# Nanobody mutations against a GspE N-terminal domain-containing protein

The target is a type II secretion system protein GspE N-terminal domain-containing protein from a Gammaproteobacteria bacterium.

Target sequence: MQTQRFGQFLINRGVVSEADIYAALASQEAEKDQLGQIAIKQGYLTVKQVMEVLREQAGTALYFGEVAISMGYLSEEELYLLLQFQQDSRPRLGEILVETGKLTGRERDRLLQEFKALSDRGEQAVHDKGAAVTGN

Starting nanobody, numbered sequentially: QVQLVESGGGLVQAGGSLRLSCTASGRTFGIGPMAWFRQAPGKEREFLATVNWNTGSTYYMDSVKGRFTISRDKGKNTVYLQMDSLKPEDTAVYYCTAKVLDDYSTYYWGQGTQVTVSS

Here is the predicted structure of the unmutated complex.
């Protein structure tokens, strides 16, 4: 939620372009850990189970989590938790902007503080354009 | 079958600490993760933290990160939740869970232990 609005905040402040934000969001999505990897790391699936899910998934239009549930390896609640872990594995938008030279670390820290302060006062009710594509 | 028994709950003043324990018994050799949840009156059950039983790797929800620490002792078949800097909002029944990585991938729950944090 808050990350989806931070990009628009930065655009509105004129510190980065829309093109910079779209590129950073694409990098953020590309750098997230895969769900099978998260499941192994957190102990929810074995390596063998992940490989079986991937094999069953091949040639289908189904997502990993859907196949894992259908095979009885995950519940819907577990899938929800693993998706949360996956989301948290992504680098933050500000981190990517610093790494790609669109902000300095000092600028990112200052702007995050300003953003959080405005969010605490309820002044961040921007209703459009900040939505991010969610992962699997 | 796996049985989980929580202990260590009780009444504590705000700012205080408690350590919860959850001991697993029965056929424990398939456990993947163990986790703590809580449920306050009138609220939905909230996931808090999990530990990989074999590696000790942990994950925490933001609501408790920095205040709560999950750990395990494989020799005692026990997982712990160290709760520091407790707030009245932490008042809830705390549940331990374990998932067994077998054909059924069964989730086991303890009976819960009450934690009450007074102002």
């Amino acid at each position: 939620m808050q990350t989806q609005r931070f990009g628009q905040f930065l655009i509105n402040r004129g510190v980065v372009s829309e093109a910079d934000i779209y590129a950073a969001l694409a990098s953020q999505e590309a750098e997230k850990d895969q769900l099978g990897q998260i499941a192994i790391k957190q102990g929810y699936l074995t390596v063998k189970q992940v490989m079986e899910v991937l094999r069953e998934q091949a040639g289908t239009a189904l997502y990993f989590g859907e196949v894992a549930i259908s095979m009885g390896y995950l519940s819907e609640e577990e899938l929800y938790l693993l998706l949360q872990f996956q989301q948290d594995s992504r680098p933050r938008l500000g981190e990517i902007l610093v790494e790609t030279g669109k902000l300095t670390g000092r600028e990112r820290d200052r702007l995050l503080q300003e953003f959080k302060a405005l969010s605490d006062r309820g002044e961040q009710a921007v209703h459009d354009k900040g939505a991010a594509v969610t992962g699997n | 079958q796996v049985q989980l028994v929580e202990s260590g709950g009780g009444l504590v003043q705000a700012g205080g600490s408690l350590r919860l324990s959850c001991t697993a018994s029965g056929r424990t050799f398939g456990i993947g993760p163990m986790a703590w949840f809580r449920q306050a009156p009138g609220k939905e059950r909230e996931f808090l933290a999990t530990v990989n039983w074999n590696t000790g790797s942990t994950y925490y929800m933001d609501s408790v990160k920095g205040r709560f620490t999950i750990s395990r002792d494989k020799g005692k078949n026990t997982v712990y939740l160290q709760m520091d800097s407790l707030k009245p909002e932490d008042t809830a029944v705390y549940y331990c869970t374990a998932k067994v990585l077998d054909d059924y991938s069964t989730y086991y729950w303890g009976q819960g232990t009450q934690v009450t944090v007074s102002s």

All structures and changes in binding described here are computed, not measured.

## Y59V

The nanobody's Y59, in CDR2, rests against the target's helical F85 and D88 and hydrogen-bonds to D88. Valine is predicted to be harmful, and the starting design remains the baseline. The variant has no reliable pose, probably because valine lacks both the ring's reach and its hydroxyl.

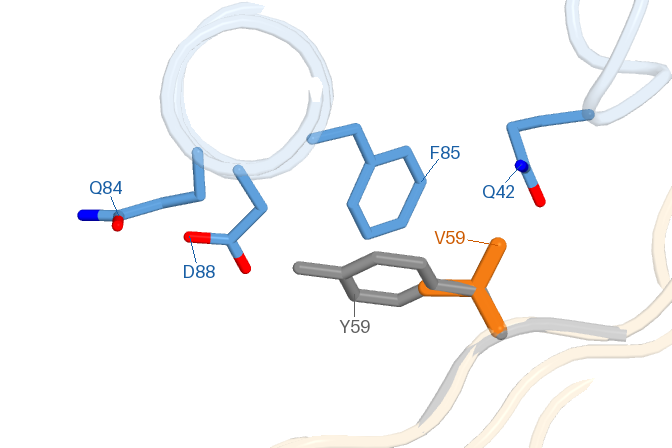
Y59V laid onto the baseline pose, with the old side chain gray, the new one orange and target Q84, F85 and D88 blue. Throughout, dashed lines are the polar contacts of just the one model drawn; the text follows the consensus of the predictions, so the two can differ.

## S105G

S105, in CDR3, lies against target Y73. The predicted effect of glycine is positive, and this variant becomes the baseline. G105 keeps no steady contact, but nanobody Y107 gains a hydrogen bond to target E78, perhaps because the loop can settle differently.

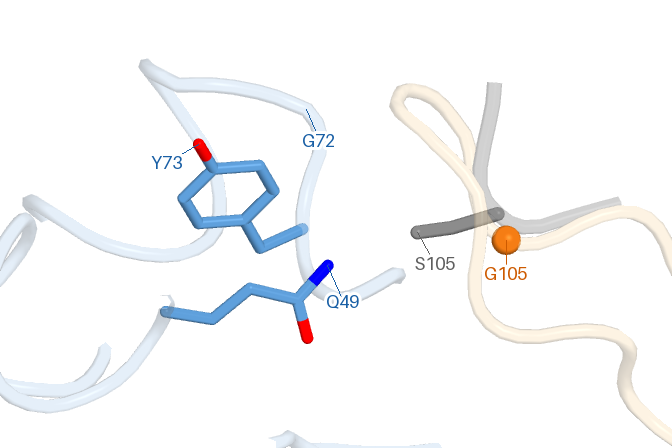
S105G with target Q49, G72 and Y73.

## T55L + S57Y + Y59V

In CDR2, T55 grazes target K41, S57 grazes K41 and Q42, and Y59 holds F85 and D88. The variant is far inferior by the score and has no dependable pose. Y59V is unfavorable alone, and the two bulkier neighbors may add crowding.

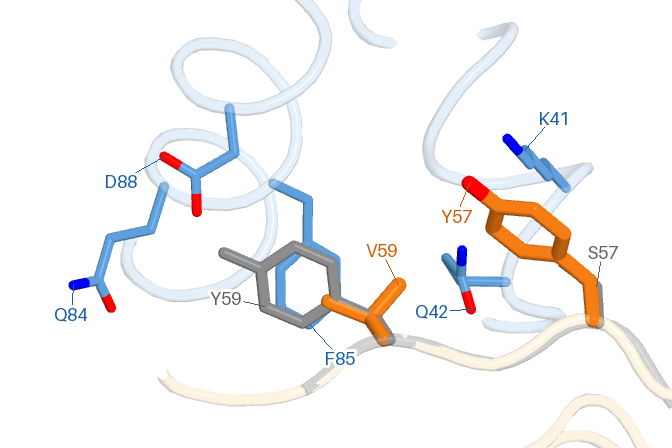
Y59V and S57Y laid onto the baseline pose, with target K41, Q42, F85 and D88.

## T50S + T58I + Y59V

CDR2's T50 hydrogen-bonds to target Y44 and touches F85, T58 brushes Q42, and Y59 meets F85 and D88. The predicted effect is negative, with the pose uncertain. Y59V could account for this, so little is learned about the other mutations.

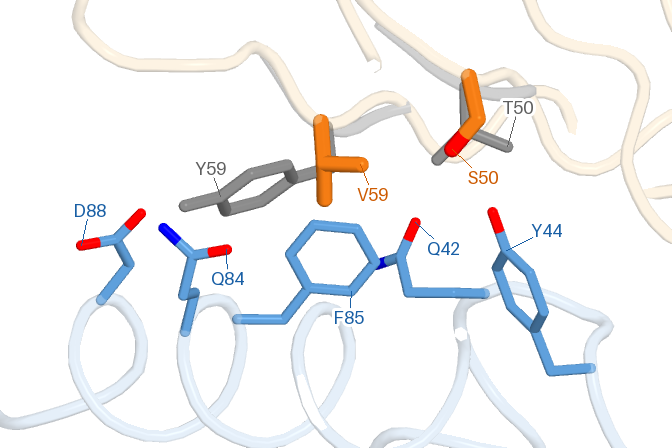
Y59V and T50S with target Y44, F85 and D88.

## Y104L

CDR3's Y104 only skims target G72. Leucine is predicted to be harmless but brings no gain, so the baseline keeps tyrosine. L104 skims G72 too, suggesting that the ring contributes little.

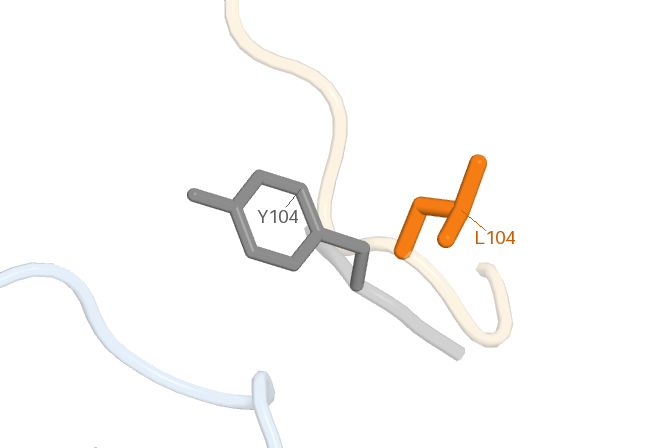
Y104L with the old binder laid onto the new pose and no target residue close enough to draw.

## S57G + Y59F + Y107T

S57 lightly touches target K41 and Q42, Y59 engages F85 and D88, and CDR3's Y107 packs against and hydrogen-bonds to E78. The combination is predicted to be harmful. G57 makes no steady contact, F59 keeps the packing without the D88 hydrogen bond, and T107 keeps only the E78 bond. Nanobody K99 trades its bond to the target's Y44 backbone for packing. The missing hydroxyl at 59 is a plausible cause, though it is not isolated.

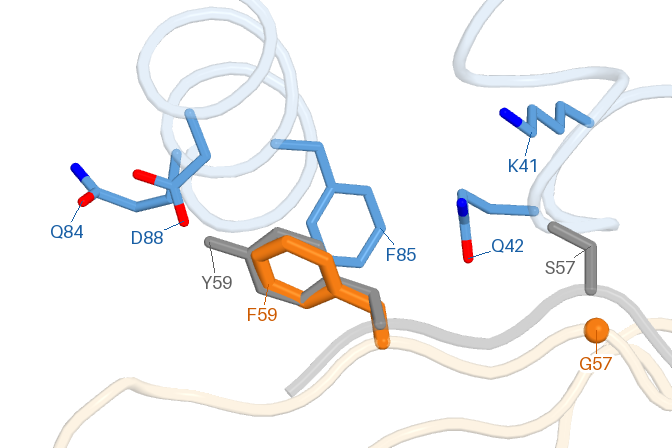
Y59F and S57G with target K41, Q42, F85 and D88.

## G32E

G32, in CDR1, just reaches target G43. Glutamate is predicted to be very harmful and leaves no trustworthy pose. There may be little room for a side chain, or the loop may need glycine's backbone freedom.

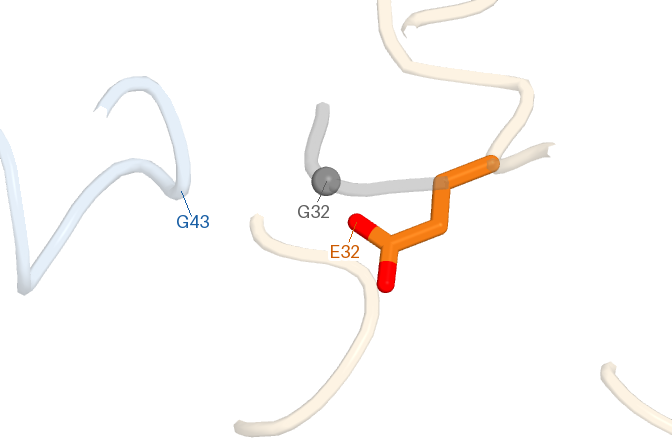
G32E laid onto the baseline pose, with target G43.

## P33M + T50N + T55E

CDR1's P33 sits against target G43 and Y44, T50 contacts Y44 and F85, and T55 grazes K41. This variant is inferior by the score, and its placement is uncertain. Methionine may be too long for the spot, or asparagine a poor stand-in for threonine.

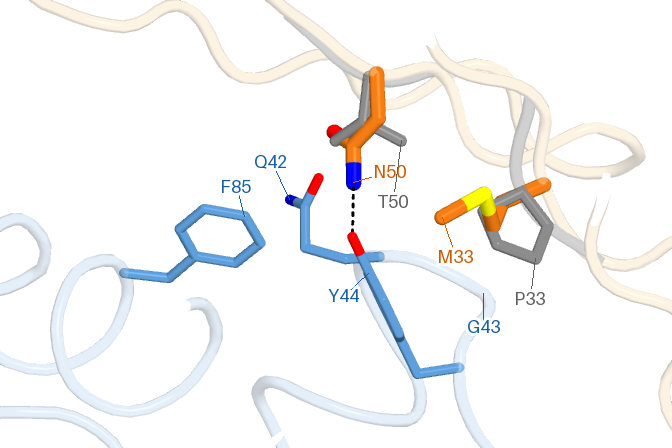
P33M and T50N with target G43, Y44 and F85.

## N52Q + Y59R + Y107W

CDR2's N52 hydrogen-bonds to the backbone of target I40 and K41 and leans on Q42. Y59 bonds to D88, and Y107 to E78. The predicted effect is strongly negative, with no reliable pose. Arginine could in principle pair with D88, but altering these hydrogen-bonding side chains together probably disturbs too much geometry.

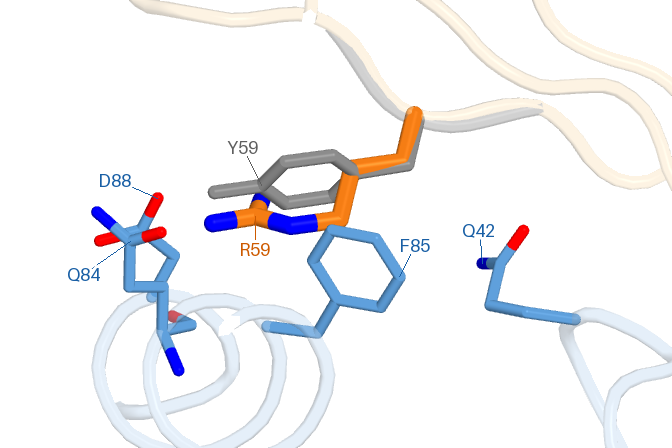
Y59R laid onto the baseline pose, with target Q84, F85 and D88.

## P33A + Y104K + Y107T

P33 rests on target G43 and Y44, Y104 skims G72, and Y107 contacts E78. The set is predicted to be helpful and becomes the baseline. A33 retains proline's contacts, K104 brushes G72 and Y73, and T107 still hydrogen-bonds to E78.

Elsewhere, nanobody F37 now packs on target E77, and Y59 adds packing and a backbone hydrogen bond at Q84. Nanobody F47 and T50 leave target F85, and K99 loses its Y44 backbone bond. Smaller side chains may let the nanobody reseat, but no single mutation can be credited.

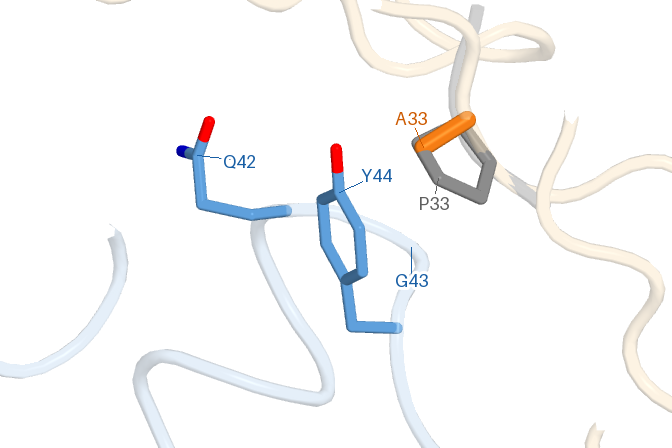
P33A with target Q42, G43 and Y44.

## L101N + K104P + G105Y

CDR3's L101 lies across the target loop from G43 to T46. K104 and G105 lightly touch G72 and Y73, and G105 also Q49. The variant is far inferior by the score and cannot be placed with confidence. Asparagine likely gives up leucine's hydrophobic packing, while proline and tyrosine may distort or crowd CDR3.

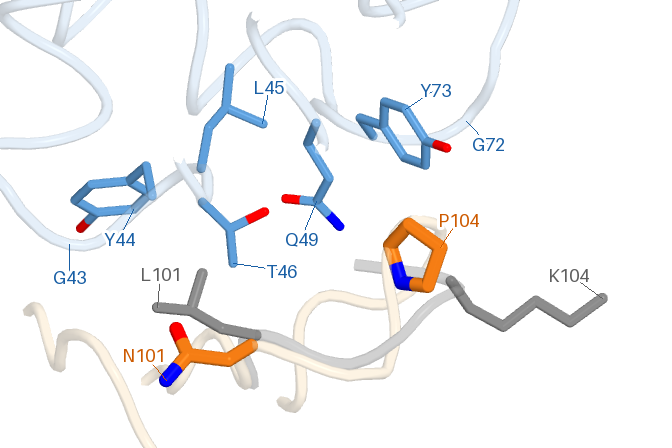
L101N and K104P laid onto the baseline pose, with target Y44, L45, T46 and Y73.

## T50L

T50 hydrogen-bonds to target Y44. Leucine alone is predicted to be very harmful, and no dependable pose emerges. It removes the hydroxyl and adds bulk, either of which could spoil the fit.

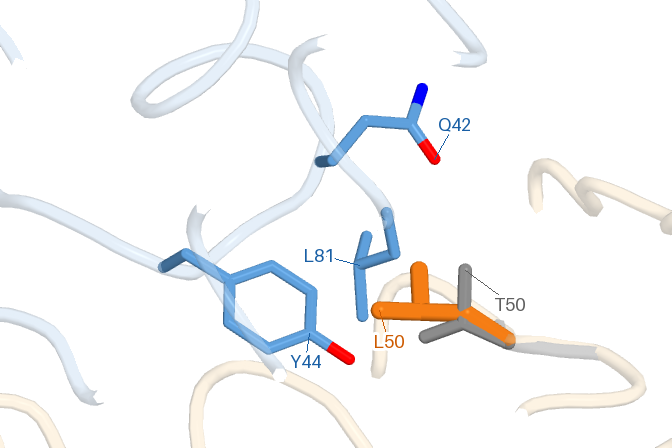
T50L laid onto the baseline pose, with target Q42, Y44 and L81.

## A33L + D103P + K104S

A33 sits against target G43 and Y44. In CDR3, D103 grazes Q49 and Y73, and K104 grazes G72 and Y73. The predicted effect is strongly negative, and the pose is unresolved. Leucine, like methionine earlier, may overfill position 33, although proline could also bend CDR3 unfavorably.

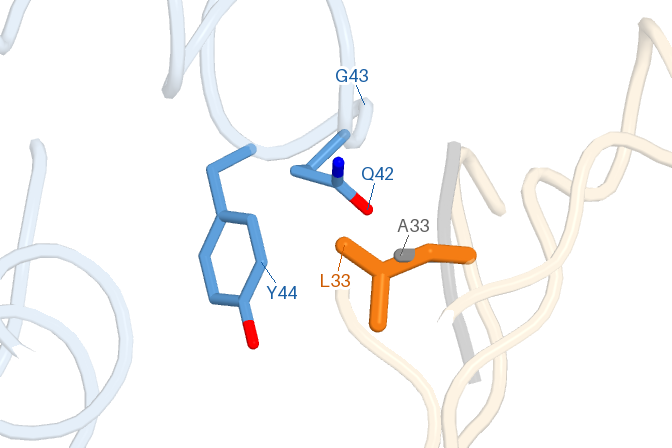
A33L with target Q42, G43 and Y44.

## G32H + T50I + L101D

G32 brushes target Q42 and G43, T50 bonds to Y44, and L101 covers G43 through T46. Together the mutations are predicted to be very harmful, with no reliable pose. Each is suspect: histidine adds bulk, isoleucine lacks a hydroxyl, and aspartate puts charge where leucine packs.

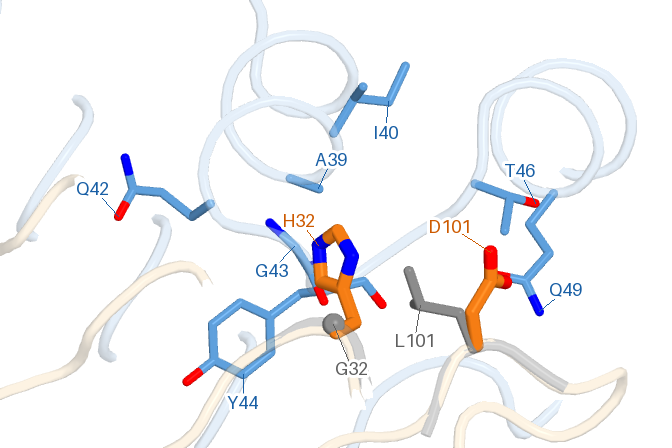
L101D and G32H laid onto the baseline pose, with target Q42, G43, Y44 and T46.

## F29S + T55D + G105P

Neither F29 in CDR1 nor T55 in CDR2 has a steady contact, and G105 lightly touches target Q49, G72 and Y73. This variant is superior by the score and becomes the baseline. S29 and D55 make no steady contact either, while P105 packs against target L45, Q49 and Y73. Nanobody Y59 gains a bond to the target's F85 backbone, and L101 leaves G43. Proline's compact ring is the likeliest contributor, though it is not tested alone.

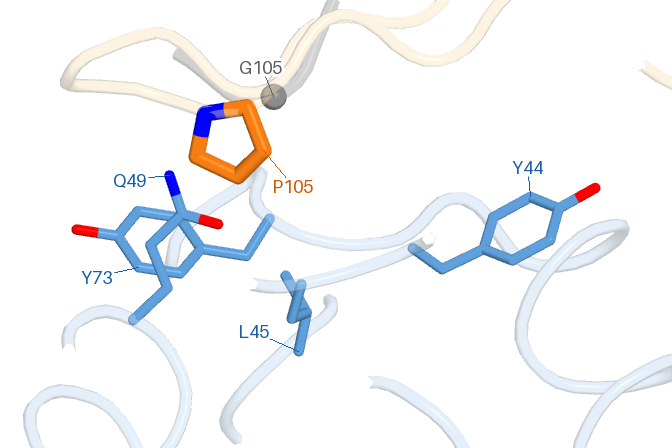
G105P with target L45, Q49 and Y73.

## G32D

G32 sits at the edge of target Q42 and G43. The predicted effect of aspartate is strongly negative, so the baseline stands. The pose shifts, D32 finds no steady partner, and nanobody N52 loses its packing on Q42. As with glutamate, limited room or backbone strain could be responsible.

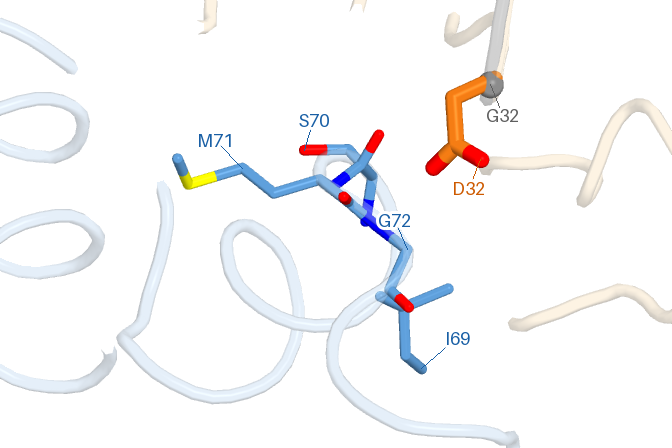
G32D with the old binder laid onto the new pose, showing target I69, S70, M71 and G72.

## The final design and what the target favors

The best design carries F29S + P33A + T55D + Y104K + S105P + Y107T. It is far superior to the start by the score, and its predicted interface is moderately confident.

Final sequence: QVQLVESGGGLVQAGGSLRLSCTASGRTSGIGAMAWFRQAPGKEREFLATVNWNDGSTYYMDSVKGRFTISRDKGKNTVYLQMDSLKPEDTAVYYCTAKVLDDKPTTYWGQGTQVTVSS

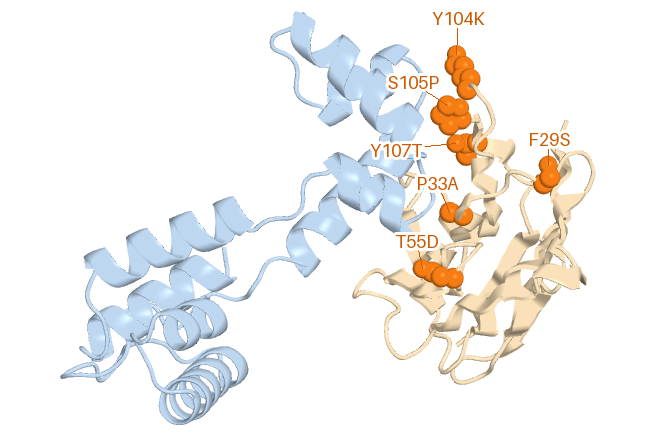
The final complex, with the target pale blue, the nanobody pale orange and side chains that differ from the start as orange spheres.

Around the target's G43–T46 loop, the predictions favor a close fit: glycine at nanobody position 32, a small residue at 33, threonine at 50 to hydrogen-bond with Y44, and hydrophobic leucine at 101. Nearby, nanobody N52 bonds to the target's K41 backbone. The compact P105 suits the patch formed by target L45, Q49 and Y73, while position 104 tolerates varied side chains.

Along the target's E77–D88 helical face, the predictions favor tyrosine at 59, offering a ring for Q84 and F85 and a hydrogen bond for D88. Target E77 and E78 form salt bridges with nanobody R45 and K99, and E78 also hydrogen-bonds to T107. Framework F37 and F47 pack on target E77 and L81.

The clearest things to avoid in these predictions are acidic residues at 32, leucine at 50 and valine at 59. Long side chains at 33 and polar ones at 101 also look unfavorable, though that evidence comes only from combined mutations.